Minibinder variants against the Hyphomicrobiales putrescine-binding periplasmic protein

The target was the putrescine-binding periplasmic protein from Hyphomicrobiales.

Target sequence: MKRWLTLATACLFTTAAQAEEKVLYLYSWESYFSAQSIAAFEKETGIKVSYDLFDSNDIVETKMLTGKSGYDLVTVNLSPHFLRQLPVGIWAPLDRARLANLGNLDPAVLARGASVDADNAHNVPWMWGTTGVGYNVEKIKAIMPDAPVDSLRMVFDPAVVEKFASCGVGMLDDAEQVLGLALIYLGLNPDTTDKEELEKAVEVVAKVRPYVRKFHSSSYVNDLADGGLCLAIGFSGDMLIASSRAKEAGKPFTVTYRLAKEGNLVWADVLAIPADAAHPDAAHAFIDFFLRPEIAAVAATETGFSTANKAALALLDETLRTNPDLYPSEADQKRLHLPKALSQKALKIWSQAWDRAKGLR

Starting binder sequence: SEEEEAYFEYEEATELVFAARLLIRQARQSPADYSPQIRALIAKIQAYLRESNPSRHQDLRAKLRELLAELREILAQ

Modelled complex:
Amino acid sequence: MKRWLTLATACLFTTAAQAEEKVLYLYSWESYFSAQSIAAFEKETGIKVSYDLFDSNDIVETKMLTGKSGYDLVTVNLSPHFLRQLPVGIWAPLDRARLANLGNLDPAVLARGASVDADNAHNVPWMWGTTGVGYNVEKIKAIMPDAPVDSLRMVFDPAVVEKFASCGVGMLDDAEQVLGLALIYLGLNPDTTDKEELEKAVEVVAKVRPYVRKFHSSSYVNDLADGGLCLAIGFSGDMLIASSRAKEAGKPFTVTYRLAKEGNLVWADVLAIPADAAHPDAAHAFIDFFLRPEIAAVAATETGFSTANKAALALLDETLRTNPDLYPSEADQKRLHLPKALSQKALKIWSQAWDRAKGLR
Amino acid sequence: SEEEEAYFEYEEATELVFAARLLIRQARQSPADYSPQIRALIAKIQAYLRESNPSRHQDLRAKLRELLAELREILAQ
């Protein structure tokens, strides 16, 4: 009798081991994956998602470089962060046989990821955006009906920028974004290591500096939405947020975003699996679920960022999916510049140049 | 400023970690002699650990000490 009870206990332990919970440790920006979409994934797969938030790419990089992060899936900036991390073996190769929905991605966005990572072997493009010009349509038209709104002249030509000083001009407080755009305006390499070229970009910004009300990397969103600025250099997604806020507040103006004919800076975030991930199967299942057009469309709508998912475009609001300044043609995407990593020495030179451009010493 | 110094110390630490990890992989995968490059990188890591603020970027500093030991192990072969 006592030996039979021991065998029954052993059967219970075997049953308990087979019921072990599946889990995914996700590390990402807030709002990149809606709670509703995650709940649907959990229900369909039985995989529990632990969604930890970060608020900078440098925090992610420190976590990944020190090893044993405990994460199975991470969103990472394609350049410079993923670009410099890839050669040192941080990221696992993807198993493409598990990614049935990979064909939903925009070929031009895939090509951007492939330019960093041959054949997208380690990355799945997720979200992207541009840096450019946002403005109050009605105020710009009232002041300058022929304003060159498709050109970086809006923010770098003193004769143009001067006209908008009274309604407020803002810029990102970001050397790489603003001097990078100034280099594009000059027809120069936005990743230049040439001090003479960098000084030309400094001169461009310095000439319009008297007309710039503020340099700030986040406040321009509310300032545009409230009518405190009429013109800013900023991120495409933030300009959409400002537009939505102005509309919801019943403001008598429209905020919009334009790509420039000279070119723009582009950023991209990719999904990647750490080489030491404990649950790579769960990570692939999550990626493939979030590559579904209806799921990707929710994420694009909630963030205001451009989705990498071409099949999701049909599910977006018509005003978004047909906007060539948010979803440019393949030809126009060739004028988008993906910034490369600057060395620590170059970053110091650029930081000092940025201080001079702002009129700081 | 203190914020700028912390940022540049972060970038220097990450450059050293990247360089060390890449060099270790190369040295283990190739019969070539990487001893001169390893000695130069050891000197750079030691200088960083000596000269930078020890209360900043402690996770990266710990990783650099781990990599330093690994680079010395390769030299001893």

All structures, and all gains, losses and neutral effects, were computed rather than measured.

The first mutant carried F18->K and had the starting design as its parent, meaning the best design so far. In the binder's first helix, F18 lay against target E61, L65, R84, Q85 and V88. The edit was predicted to be a large regression from the parent. The mutant could not be placed reliably on the target. Lysine probably brought a charge into a site where target L65 and V88 favored a nonpolar partner and R84 was already positive.

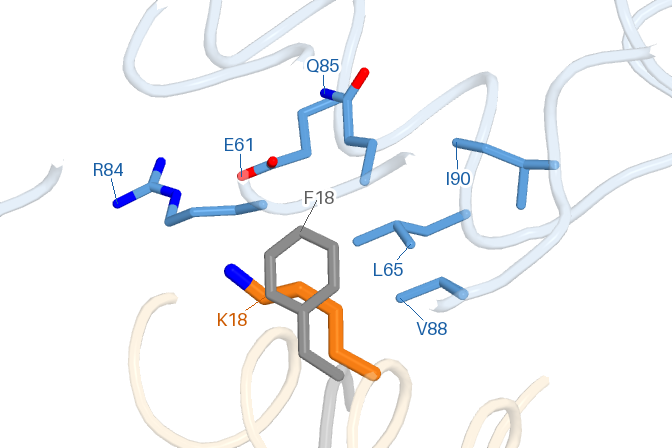
Binder edit F18->K, with the old side chain in gray, the new one in orange, and target E61, L65, R84, Q85, V88 and I90 in blue. Only one of the repeated predictions is pictured each time, with dashes for its possible hydrogen bonds; some don't hold up in repeat predictions, and the text doesn't count them.

Q58->P changed a residue in the binder's third helix that had no consistent contact with the target. With this edit, the target was expected to be held about as tightly, and the parent was kept. Proline made no lasting contact either, while binder L60 lost touch with target L65. Proline often disturbs a helix, but this position appeared to tolerate it.

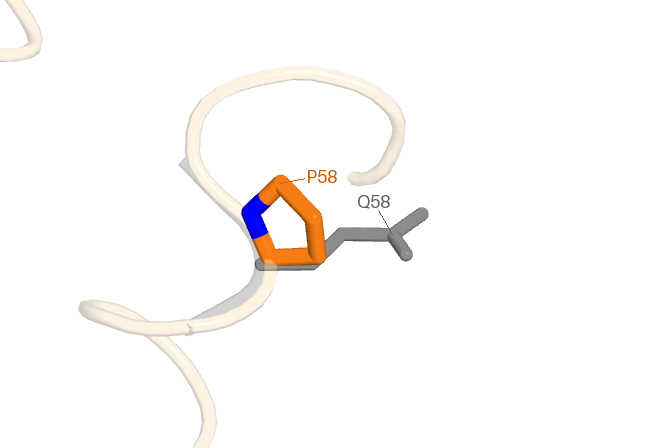
Binder edit Q58->P, with no target residue near enough to be drawn.

E15->A shortened a first-helix glutamate that rested against target Q344 and hydrogen-bonded to its backbone. Once the binder acquired alanine, the complex was predicted to be less stable, and the edit was dropped. No dependable binding geometry emerged. A methyl side chain cannot form hydrogen bonds, so the loss of a polar anchor was a likely cause.

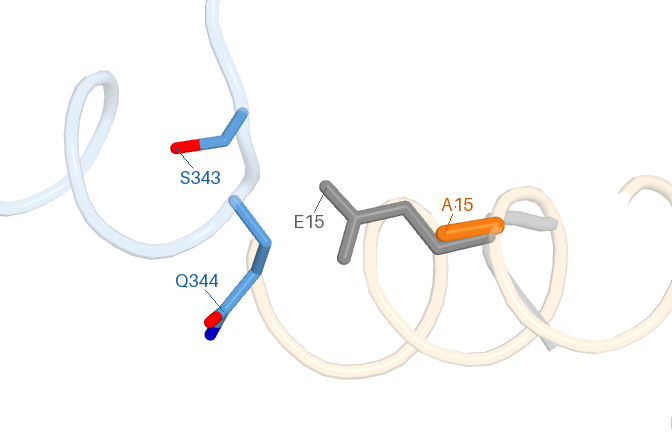
Binder edit E15->A, laid onto the parent's pose beside target S343 and Q344.

E15->H put an imidazole ring in place of the same glutamate, the partner of the target's Q344 backbone. The computed outcome was a destabilized complex, so the parent stayed. The mutant's placement was uncertain. Histidine can form hydrogen bonds, which suggested that the site depended on glutamate's particular reach, shape or negative charge.

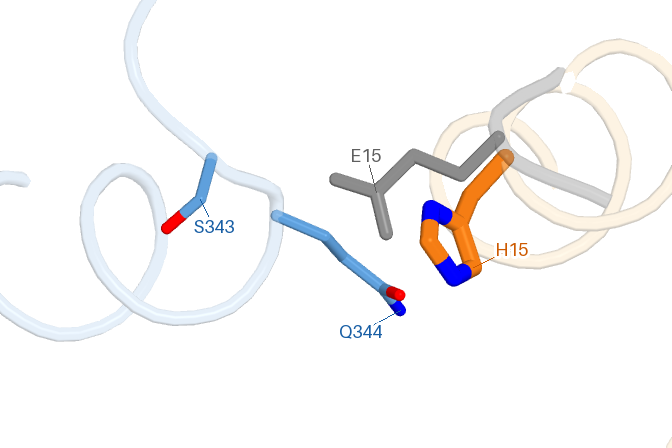
Binder edit E15->H beside target S343 and Q344.

The binder was next changed by Y10->D in the first helix, where the tyrosine leaned on target D58 and hydrogen-bonded to that residue's backbone and to target E61. What followed for predicted binding was essentially no net effect, and the edit was not retained. Aspartate did not engage the target steadily. Binder E11 lost its salt bridge to target R84 and its packing against L347, but also escaped the like charge of D58. Farther along, binder R21 gained contact with target L65 and I90, and binder R25 with target G89. These shifts may have offset the loss of the tyrosine.

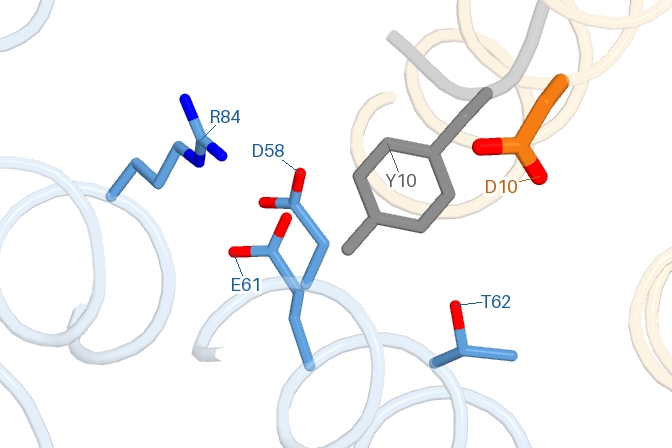
Binder edit Y10->D with target D58, E61, T62 and R84.

E15->L placed a nonpolar side chain where the binder's glutamate had touched target Q344 and bonded to its backbone. The prediction was a large step down from the parent, which was kept. The model settled on no trustworthy pose. Like alanine and histidine, leucine lacked the carboxylate that this site seemed to need, and hydrophobic bulk beside a polar backbone may have added to the cost.

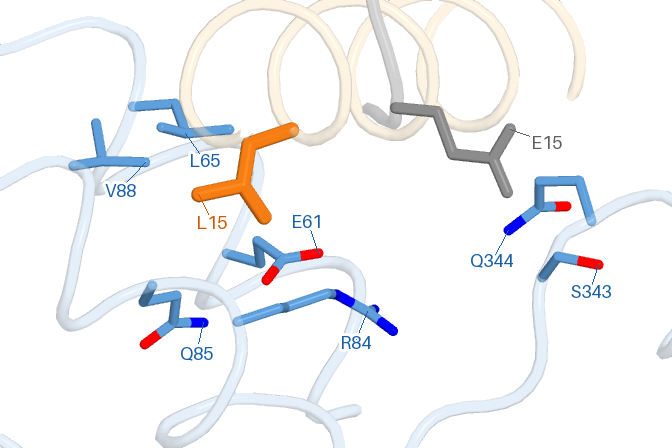
Binder edit E15->L with target residues including R84, Q85, S343 and Q344.

F18->Q put a neutral amide in place of the binder ring that lay among target E61, L65, R84, Q85 and V88. With glutamine there, the target was expected to be held far more weakly, and the edit was discarded. New contacts could not be assigned with confidence. Taken with lysine, the result suggested that this patch disfavored polar side chains even when they were uncharged.

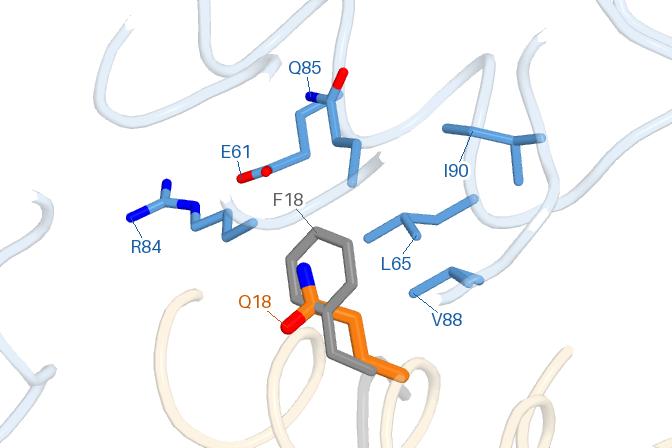
Binder edit F18->Q among target E61, L65, R84, Q85, V88 and I90.

T14->R lengthened a first-helix residue that touched target L65. With arginine in the binder, the modelled complex was about as stable as before, and the parent stood. R14 lay against target D58 and formed salt bridges with D58 and E61, but also approached the target's positive R84. Binder Y10 traded its packing on target D58 and its hydrogen bond to E61 for both kinds of contact with T62. Binder E15 gained a salt bridge to target R84, and binder E4 moved clear of target D355. The new attractions were perhaps balanced by repulsion from R84 and the lost contact with L65.

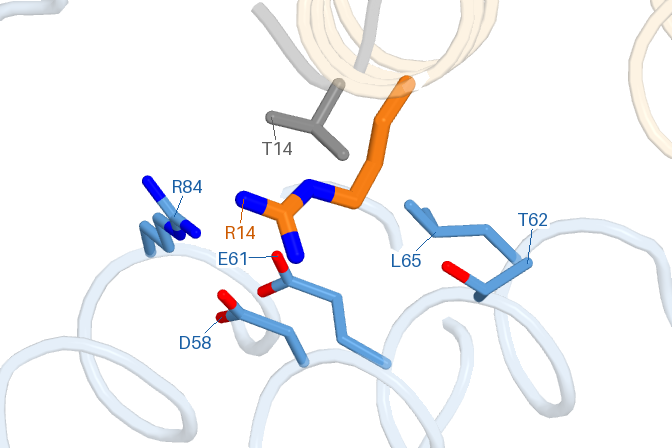
Binder edit T14->R with target D58, E61, T62, L65 and R84.

E11->D trimmed a first-helix glutamate that formed a salt bridge with target R84, touched Q344 and L347, and sat near the like-charged D58. In the prediction, this left the stability of the complex roughly unchanged, and it was not carried forward. D11 only grazed target K348. Binder E15 lost its hydrogen bond to the target's Q344 backbone, and binder L60 its contact with target L65. Relief of the repulsion from D58 may have compensated. The result also implied that the hydrogen bond alone did not explain the importance of E15.

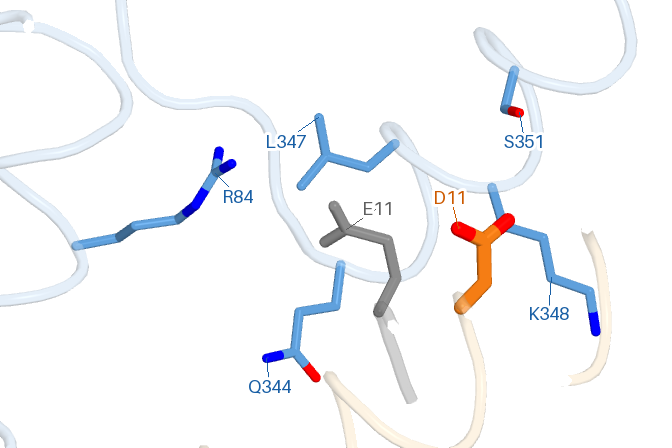
Binder edit E11->D with target R84, Q344, L347, K348 and S351.

The binder was then changed by E11->I, removing the charge that lay near target R84 and D58 from a side chain that also met Q344 and L347. No net effect on binding was predicted, and the parent remained. Isoleucine preserved the packing against target Q344 and L347. An attraction and a repulsion had disappeared together, so the charge at this position probably contributed little overall.

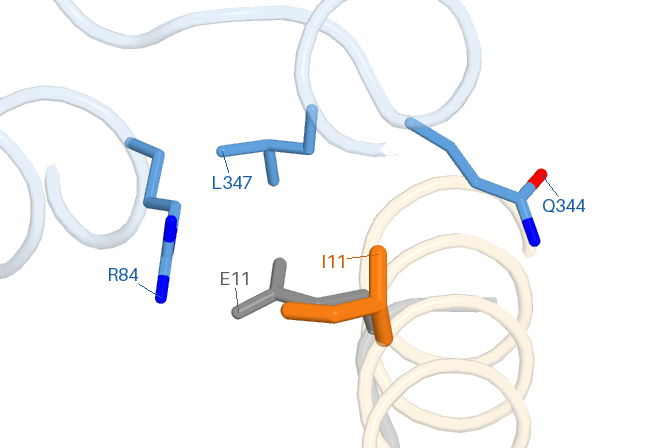
Binder edit E11->I with target R84, Q344 and L347.

T14->N exchanged the binder threonine beside target L65 for a small amide. This was computed to be a severe regression from the parent, and it was set aside. No reliable arrangement of the complex was found. Asparagine has neither threonine's methyl group nor arginine's long reach to the target's acidic residues, and it is a poor helix former, any of which might have mattered.

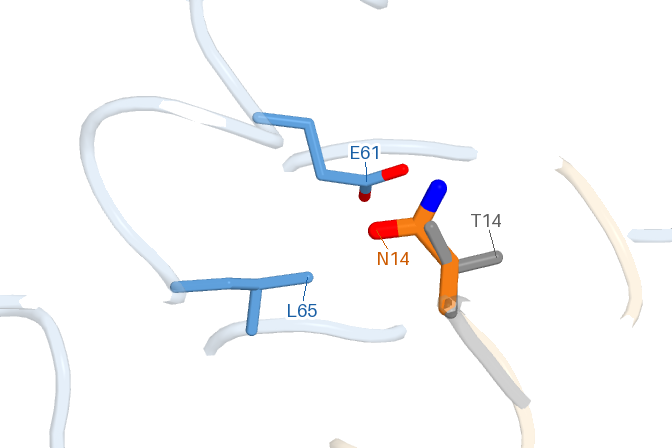
Binder edit T14->N, laid onto the parent's pose beside target E61 and L65.

F18->L substituted a smaller, aliphatic side chain for the binder ring that contacted target E61, L65, R84, Q85 and V88. With leucine, the target was expected to be held far more tightly, and this mutant became the parent. L18 still met target L65, R84 and V88, but no longer E61 or Q85. Binder T14 shifted from target L65 to E61, and binder L60 from target L65 to T66. Leucine kept the nonpolar character that lysine and glutamine lacked, and probably let the helix seat better than the bulkier ring had.

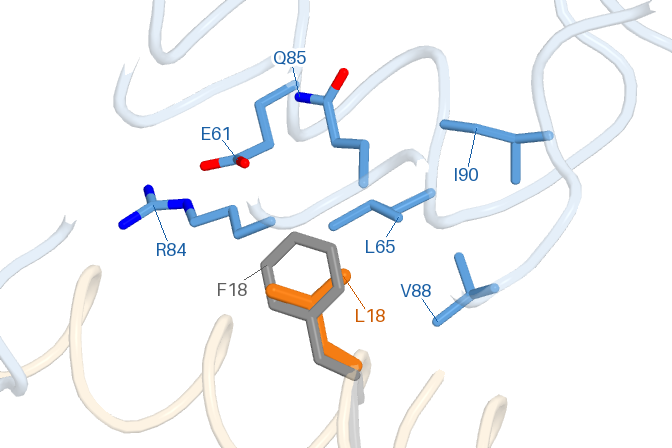
Binder edit F18->L among target E61, L65, R84, Q85, V88 and I90.

F8->D altered a first-helix ring that, in the new parent, lay across target L347, K348 and S351. With aspartate there, the complex was predicted to be much less stable, so F8 was retained. D8 made only a hydrogen bond from its own backbone to target Q344. Binder E11 lost contact with target L347 and binder E12 with target Q344, while binder E4 moved away from target D355. A short acid presumably could not cover the nonpolar surface of this target helix, and the neighboring contacts loosened as well.

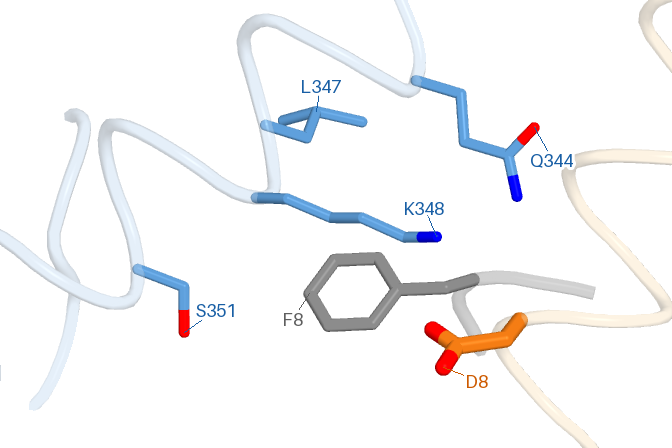
Binder edit F8->D with target Q344, L347, K348 and S351.

T14->V swapped a hydroxyl for a methyl on the binder residue that now rested against target E61. The computed outcome was a stabilized complex, and the mutant, carrying T14->V/F18->L, became the parent. V14 kept the contact with E61, and the backbone of binder F8 gained a hydrogen bond to target Q344. The local contacts did not explain the gain, though a nonpolar side chain of threonine's shape may have been easier to bury.

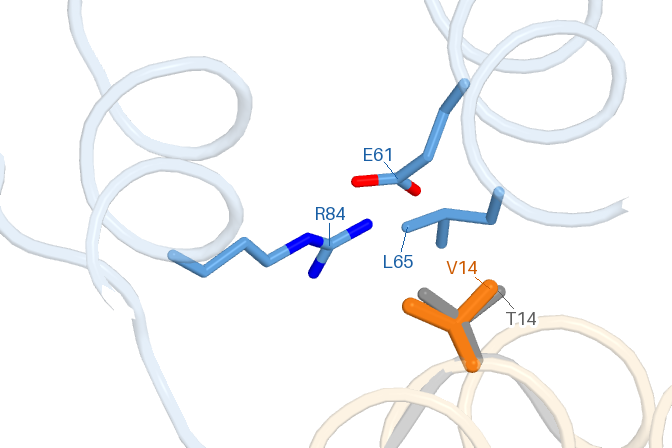
Binder edit T14->V with target E61, L65 and R84.

The binder was changed by K63->V in the third helix, where the lysine lay against target T66. Predicted binding was neither clearly enhanced nor impaired, and the edit was not adopted. Valine also touched T66. Target L65 gained binder V14 and L60 as neighbors but lost L18, and binder L60 left target T66. The contact at position 63 apparently did not require a positive charge.

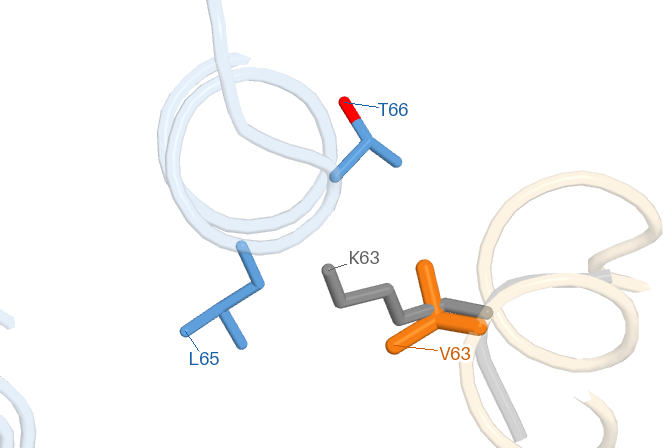
Binder edit K63->V with target L65 and T66.

The best design overall was T14->V/F18->L, which ranked far above the start in the predictions and had a confidently modelled interface.

Final binder sequence: SEEEEAYFEYEEAVELVLAARLLIRQARQSPADYSPQIRALIAKIQAYLRESNPSRHQDLRAKLRELLAELREILAQ

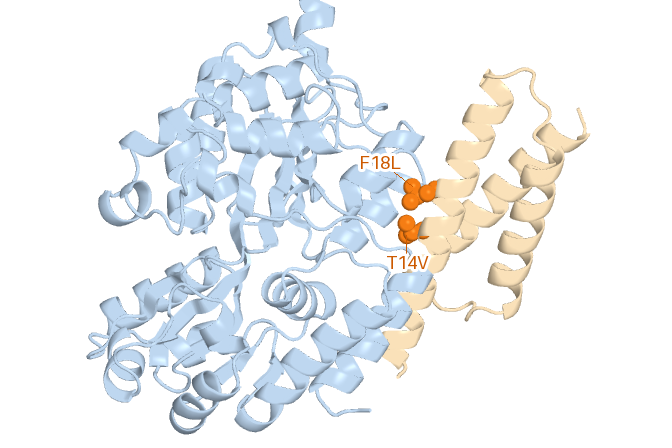
The whole final complex, with the target in pale blue, the binder in pale orange and the side chains changed by T14->V/F18->L as orange spheres.

The predictions favored an interface carried mainly by the binder's first helix, at positions 8, 14, 15 and 18. Position 18 did best with a medium-sized nonpolar side chain against target L65, R84 and V88, with leucine well ahead of phenylalanine. Position 8 favored phenylalanine over aspartate against target L347, K348 and S351, and position 15 favored glutamate beside target S343 and Q344. At position 14, next to target E61, small and nonpolar valine did best, whereas arginine only matched threonine in the starting background.

The substitutions to avoid, according to the predictions, were lysine or glutamine at binder position 18, aspartate at 8, asparagine at 14, and alanine, histidine or especially leucine at 15. Binder positions 10, 11, 58 and 63 tolerated the edits tried without benefit. Overall, the modelled target rewarded well-fitted nonpolar side chains around a retained E15 more than it rewarded added salt bridges.